# Redesigning an antibody Fv against ribosomal protein bL28B

The antibody covers a mostly helical surface of bL28B, a large ribosomal subunit protein from Streptomyces coelicolor, and reaches onto nearby loops. Long charged side chains mingle here with small polar and hydrophobic ones, offering both salt bridges and surfaces for packing.

Target sequence: MSAHCMLTGARPGFGNRISHSHRRTSRRFDPNIQTKRYWLPSENRHVRLRLSTKGIRTVDSIGVEAAVARIRARGVRI

Starting design: VH: QVQLVQSGAEVKKPGASVKVSCKASGYTFEDSFINWVRQAPGQGLEWMGEIIIDINLTYYDEKFQGRVTMTRDTSISTAYMELSRLRSDDTAVYYCARAPFSKRYSMDYWGQGTTVTVSS VL: DIQMTQSPSFLSASVGDRVTITCRASQSILSYLAWYQQKPEKAPKRLIYKASILDSGVPSRFSGSGSGTEFTLTISSLQPEDFATYYCQQTLGVRLTFGQGTKLEIK

A model of the two together, with the target as the first chain:
Amino acid sequence: MSAHCMLTGARPGFGNRISHSHRRTSRRFDPNIQTKRYWLPSENRHVRLRLSTKGIRTVDSIGVEAAVARIRARGVRI
Amino acid sequence: QVQLVQSGAEVKKPGASVKVSCKASGYTFEDSFINWVRQAPGQGLEWMGEIIIDINLTYYDEKFQGRVTMTRDTSISTAYMELSRLRSDDTAVYYCARAPFSKRYSMDYWGQGTTVTVSS
Amino acid sequence: DIQMTQSPSFLSASVGDRVTITCRASQSILSYLAWYQQKPEKAPKRLIYKASILDSGVPSRFSGSGSGTEFTLTISSLQPEDFATYYCQQTLGVRLTFGQGTKLEIK
């Protein structure tokens, strides 16, 4: 099972760098990955999403239906 | 108080690239999406793509895949859209628009627009 | 992919009229719909989000309704400043498509 945030791709326990450069990237790393349940009305079922704190903010902002569309566009099964 | 200020008008030849900037102020830039929307003369609005600012994650409309790049520099609260291999039908006004991190997702503040003219 | 179709494309009306603009989605978008107003040479302005919720500062003569595939924007008593082009946009999919627009002109 992947430990990535399904929406953002963030992984727990990894550092604050996603590139090999002399300059630090502006990417904020959130090491906490939580599994959160959401009701998905279009499919009449609950889904379990593995999300960072920033991932949870994003889902809460755009709504679960739009978030699932984006997760699937990244190739992640739900 | 929220404001998006875009770079000035550009005139380009076919085959060139253009990079439009969008400087944000009056809010926490990282707590937003920036969308890019264009409008050809006399035409409707066309969504080009979005960037999720704090994680630098982009989604592009398929018609622009391979030609568009959306970036940002959080140190100066600025988003960028670059469109390459320009052609005459890329002549349009290009807008940046904010979608906030809130349950009211959609484009609540818009830049003034940047006119890009591609002469054939 | 989610297509958005507005009708009518062009509407001529008088001050004081009630006008209705319709937006149809090619598949259900639940209530993931926004309405925008654009005046000539200006950026669009959001009027309504989540199909029916008025944005701050938008006059109460504007209202939105609908869910699923059919949505309406209504102006209950048209004012001179309301002559503009109106766009709907779906925000459910990854590709955030707009309707083609409805130009509202003074009769």

All structures and binding effects described here are computed, and none has been measured. Numbering runs sequentially along each chain, not by an antibody scheme, and binder residues are marked VH or VL. Each variant is made from and compared with the current lead, initially the starting design.

At the start, VH D31 and VH D54 form salt bridges with target R57, and VH E50 pairs with target R70. VH F33 and VH Y105 lie against target I62, while VL loops cover target E65, A69 and R70.

## 1. VH I55M, VH K103R and VL G93A

Together, VH I55M, VH K103R and VL G93A rank worse than the starting design. Originally, VH I55 rests against target T8 and K54, VH K103 grazes target D60 and S61, and VL G93 just reaches target R70. The variant cannot be placed reliably on the target, so its contacts are unknown and no single mutation can be blamed.

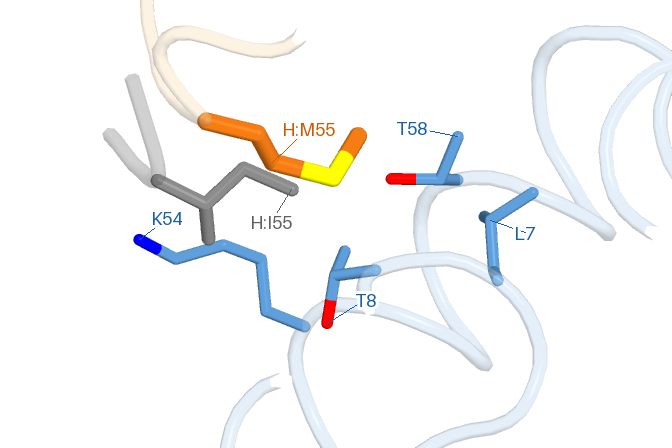
VH I55M near target L7, T8, K54 and T58, with the old side chain gray, the new one orange and target residues blue. Each close-up shows one of several predicted models, with close polar atoms joined by dashes; the text goes by what most predictions agree on, which may be fewer bonds.

## 2. VH K103R and VL I29V

Pairing VH K103R with VL I29V is predicted to impair binding. VL I29, in CDR-L1, has no consistent target contact beforehand, and the variant's binding mode is again uncertain. Suspicion falls on the shared arginine, although neither variant isolates it.

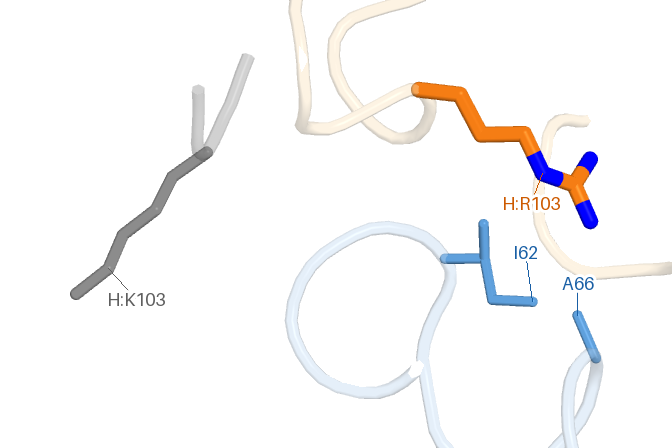
VH K103R near target I62 and A66, with the old binder superimposed on the new pose.

## 3. VH K103R

Alone, VH K103R ranks far worse. The CDR-H3 lysine only brushes target D60 and S61, yet its replacement leaves no dependable model of the complex. Arginine keeps the positive charge but ends in a broader, flat group, which the loop may accommodate poorly in this particular design. The contacts themselves do not explain so large a loss.

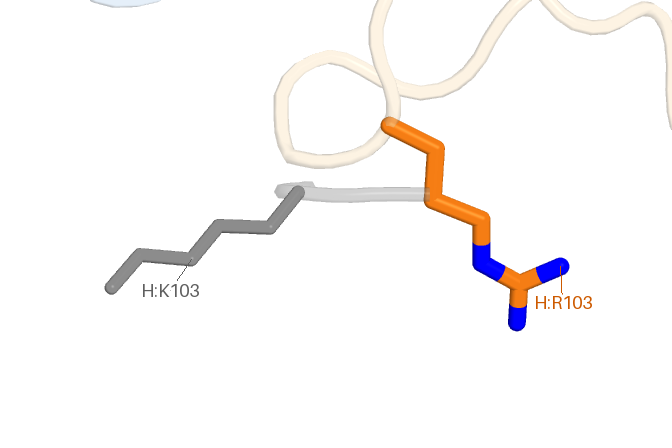
VH K103R with the old binder superimposed on the new pose and no target residue close enough to draw.

## 4. VL V94T

The VL V94T variant is predicted to bind more weakly. Valine in CDR-L3 sits against target A69 and R70, whereas the threonine variant has no trustworthy placement. The two side chains are similar in shape, but threonine trades a methyl for a hydroxyl, which is costly to bury without a partner. This patch may therefore prefer a nonpolar neighbor.

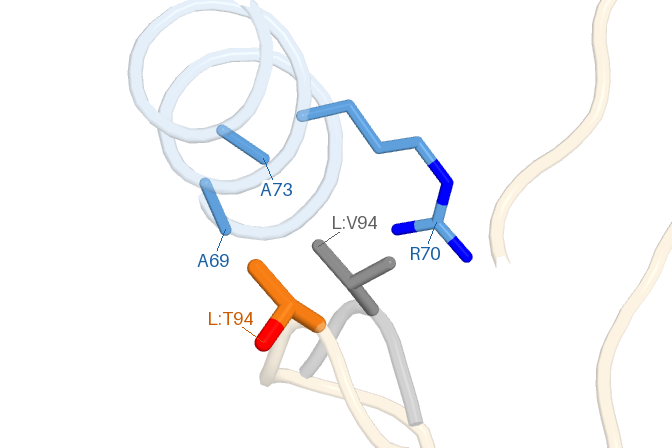
VL V94T beside target A69, R70 and A73.

## 5. VH I55Y

VH I55Y leaves the ranking about unchanged and is not kept. In CDR-H2, tyrosine retains isoleucine's packing against target T8 and K54 and extends to target A10. Among other shifts, VH D31 gains a salt bridge to target K54 while VH D54 loses its bridge to target R57. These gains and losses may cancel.

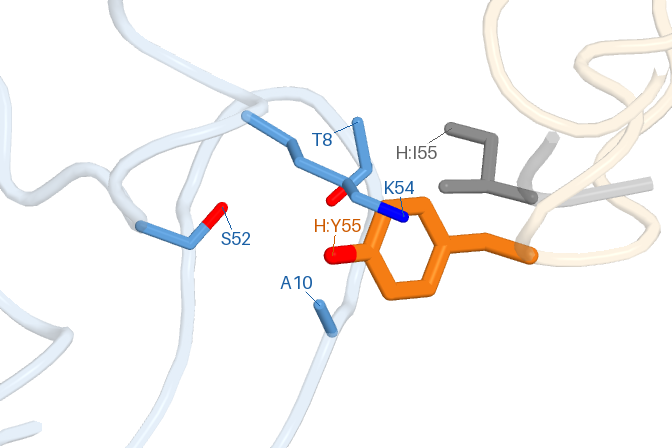
VH I55Y with target T8, A10, S52 and K54.

## 6. VL Y32H

Predicted binding is much the same with VL Y32H, so the current lead stands. The CDR-L1 tyrosine lies against target G63 and E65, while the smaller histidine only skims target I62 and E65. Either that packing contributes little, or new contacts elsewhere compensate, including a hydrogen bond from VH Y105 to target R70.

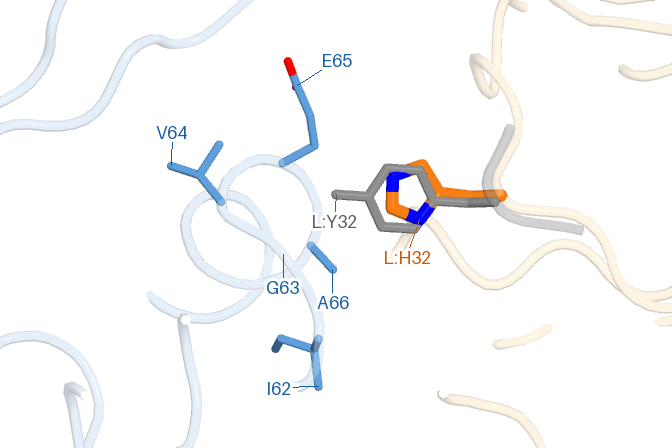
VL Y32H alongside target I62, G63, V64, E65 and A66.

## 7. VH S102Q

VH S102Q ranks about level with the current lead and is set aside. The CDR-H3 serine has a backbone hydrogen bond with target S61, whereas glutamine makes no lasting contact. Neighbors may make up the difference, since VH F101 now meets target S61 and VH Y105 engages target R70.

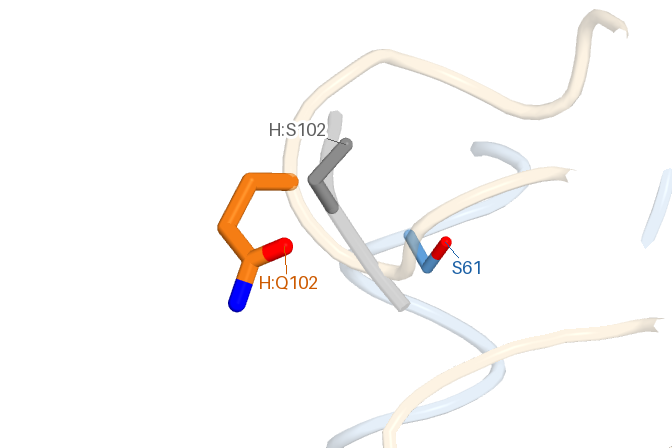
VH S102Q next to target S61.

## 8. VH F101Y

VH F101Y probably ranks worse. Phenylalanine in CDR-H3 leans on target R57. Tyrosine keeps that contact and adds packing against target T58 and S61, with a hydrogen bond to the former and a backbone hydrogen bond to the latter. Further hydrogen bonds appear elsewhere, but VH S102 loses its own to target S61. New polar contacts must repay the cost of shedding water, and these may not.

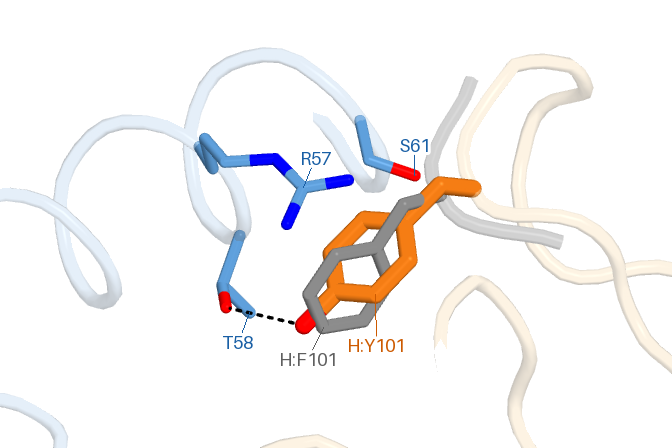
VH F101Y against target R57, T58 and S61.

## 9. VL L30Q, VL Y32N and VL L92V

The combination of VL L30Q, VL Y32N and VL L92V ranks slightly better and becomes the current lead. VL Q30 keeps leucine's contact with target E65 and also reaches target P41. VL N32 gives up the ring's packing against target G63 and E65, while VL V92 stays against target E65 as leucine did.

VH Y105 gains a hydrogen bond to target R70, but that bond also appears in variants 6 to 8 without a better ranking. The small gain cannot be assigned to any one mutation.

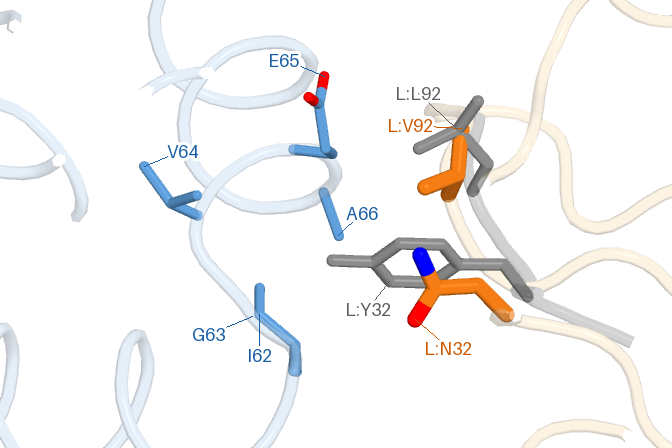
VL L92V and VL Y32N near target I62, G63, V64, E65 and A66.

## 10. VH I55M

On its own, VH I55M is predicted to improve binding slightly, and it is carried forward. Methionine contacts target T8 and K54 just as isoleucine does, and nearby VH L57 now settles against target T8. A flexible, unbranched side chain may let CDR-H2 fit more closely. The same mutation is part of variant 1, a reminder that a combination says little about its individual members.

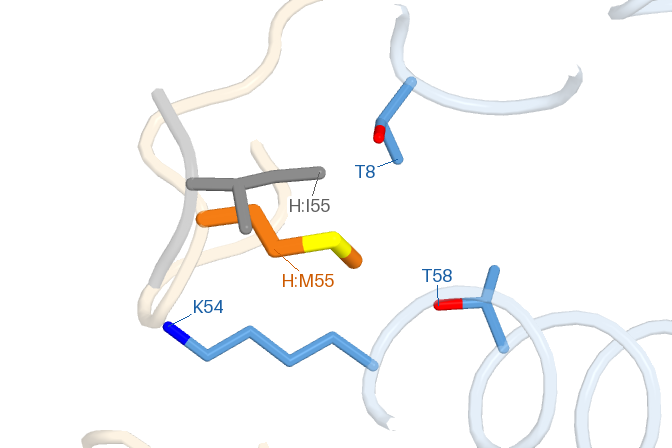
VH I55M beside target T8, K54 and T58.

## 11. VH F101L and VL Q30V

With VH F101L and VL Q30V, the Fv is predicted to bind more tightly, and both mutations join the current lead. VH F101 touches target R57 and T58 at this stage, and leucine retains only the R57 contact. VL V30 lies against target E65, as glutamine does before it. Compact aliphatic groups may suit the hydrocarbon stems of these charged residues, but the contacts show no obvious gain, and the two effects cannot be separated.

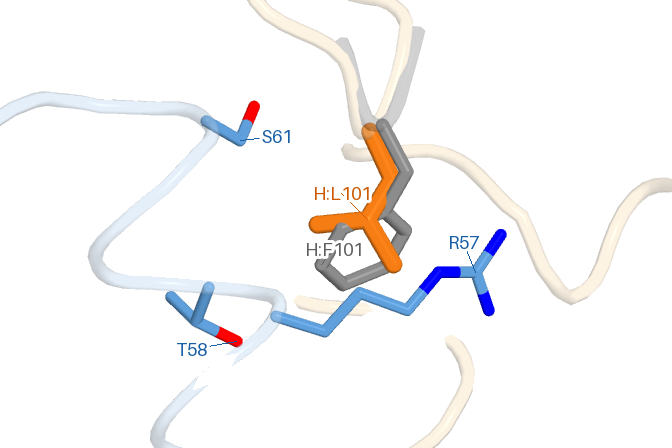
VH F101L with target R57, T58 and S61.

## 12. VL R95S

VL R95S ranks better and takes over as the current lead. Neither arginine nor serine at this CDR-L3 position contacts the target consistently, so the effect is likely indirect. VL V92 gains a backbone hydrogen bond to target R70 and VH F33 meets target S61, while VL V94 leaves target A69. Removing a bulky positive side chain may let the loop settle, or ease repulsion from target R70.

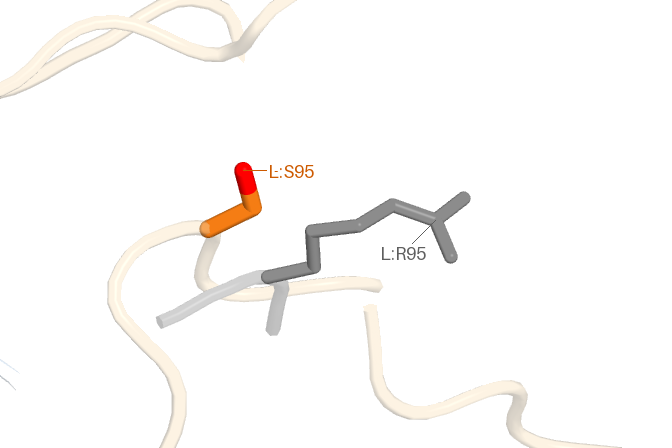
VL R95S, with no target residue near enough to be drawn.

## 13. VH S102N

VH S102N makes little difference to predicted binding, and serine stays. Asparagine preserves the backbone hydrogen bond with target S61. Together with the glutamine result, this suggests that the position tolerates several neutral polar side chains.

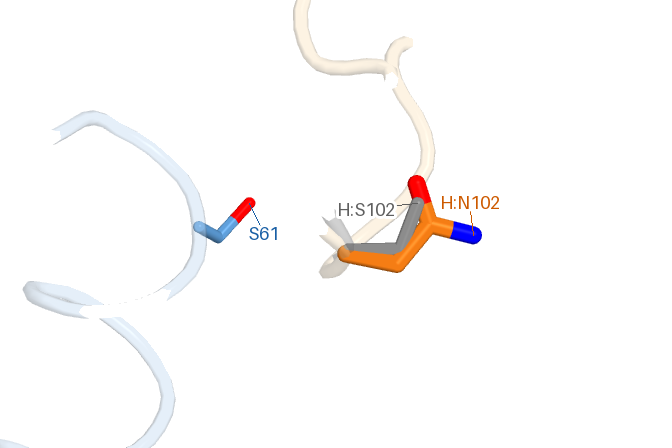
VH S102N next to target S61.

## 14. VL G93W

VL G93W is predicted to impair binding greatly. In the current lead, this CDR-L3 glycine makes a backbone hydrogen bond to target R70, which tryptophan exchanges for packing against target A69. Distant contacts move too: VH F33 leaves target S61, and VH D54 switches its salt bridge from target K54 to target R57. The large indole ring plausibly forces the Fv to sit differently.

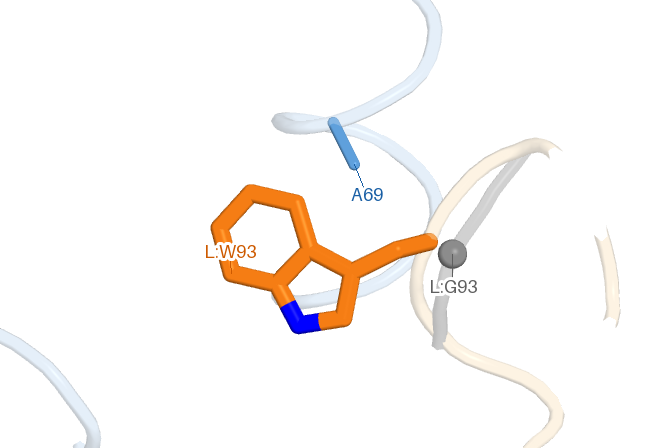
VL G93W beside target A69.

## 15. VH K103R, VL T91S and VL G93A

Combining VH K103R, VL T91S and VL G93A gives about the same ranking, and none is kept. VL A93 preserves the backbone hydrogen bond to target R70. Like the residues they replace, VH R103 only grazes target D60 and S61, and VL S91 skims target I62 and A66. Elsewhere contacts are traded, with VH M55 reaching target L7 and VH D31 losing its salt bridge to target R57.

The large penalty of variant 3 does not recur. The arginine's effect seems to depend on context, whether the changed lead or the accompanying mutations.

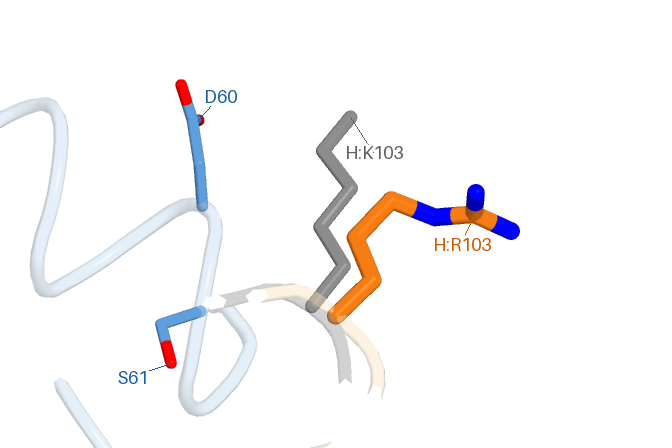
VH K103R near target D60 and S61.

## 16. VL G93D

VL G93D is predicted to bind about as tightly as the current lead, which keeps its glycine. Aspartate maintains the backbone hydrogen bond to target R70 but forms no salt bridge with it. Extra CDR-L3 packing against target A66 and A69 may offset lost VH contacts with target T8 and S61. Tolerance of aspartate points to bulk as the likely problem with tryptophan.

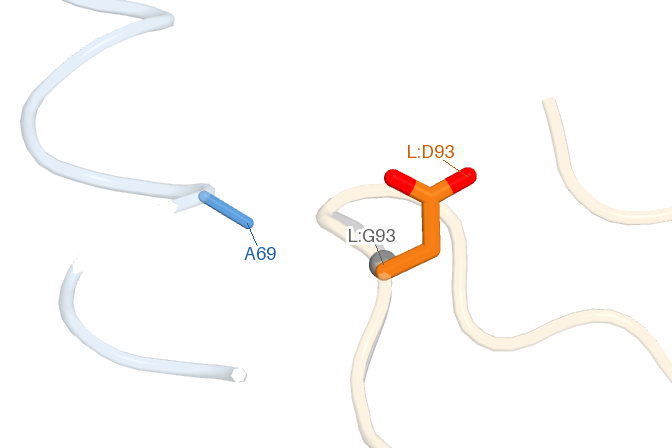
VL G93D beside target A69.

## The final design and what this target wants

The best design is variant 12, which carries VH I55M, VH F101L, VL L30V (by way of glutamine), VL Y32N, VL L92V and VL R95S. It ranks far better than the start, and its interface is predicted with moderate confidence.

Final design: VH: QVQLVQSGAEVKKPGASVKVSCKASGYTFEDSFINWVRQAPGQGLEWMGEIIIDMNLTYYDEKFQGRVTMTRDTSISTAYMELSRLRSDDTAVYYCARAPLSKRYSMDYWGQGTTVTVSS VL: DIQMTQSPSFLSASVGDRVTITCRASQSIVSNLAWYQQKPEKAPKRLIYKASILDSGVPSRFSGSGSGTEFTLTISSLQPEDFATYYCQQTVGVSLTFGQGTKLEIK

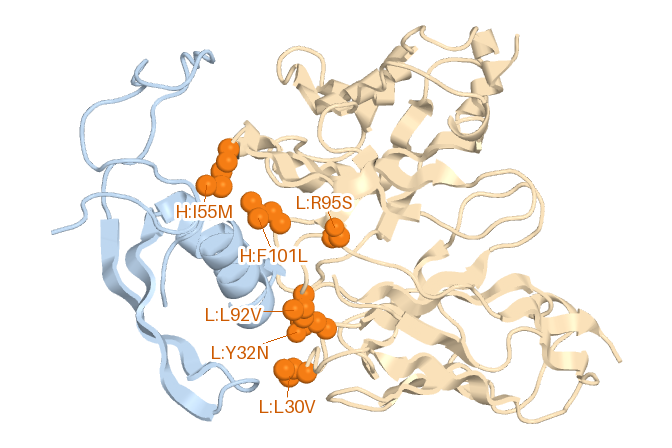
The whole final complex, with the target pale blue, the binder pale orange and side chains that differ from the start as orange spheres.

The favored model places acidic side chains opposite the target's basic ones: VH D31 with target R57, VH D54 with target K54, and VH E50 with target R70. Aromatic VH F33 and VH Y105 cover target I62, and VH Y59 rests on target R70. These positions are never mutated, so their importance is inferred from the structure alone.

Around them, the predictions favor aliphatic side chains: flexible VH M55 against target T8 and K54, and nonpolar VL V94 against target R70. VH L101 at target R57 and VL V30 and VL V92 at target E65 fit this pattern, although each arrives in a combination. Backbone hydrogen bonds link VH P100 and VH S102 to target S61, and VL V92 and VL G93 to target R70. Next to that CDR-L3 contact, a small neutral serine is preferred to arginine at VL 95.

The predictions argue against a bulky ring at VL 93, a polar threonine at VL 94 and probably tyrosine at VH 101, and they make arginine at VH 103 a context-dependent risk. Added contacts alone are a poor guide, since this surface appears to favor modest side chains that let the loops lie close.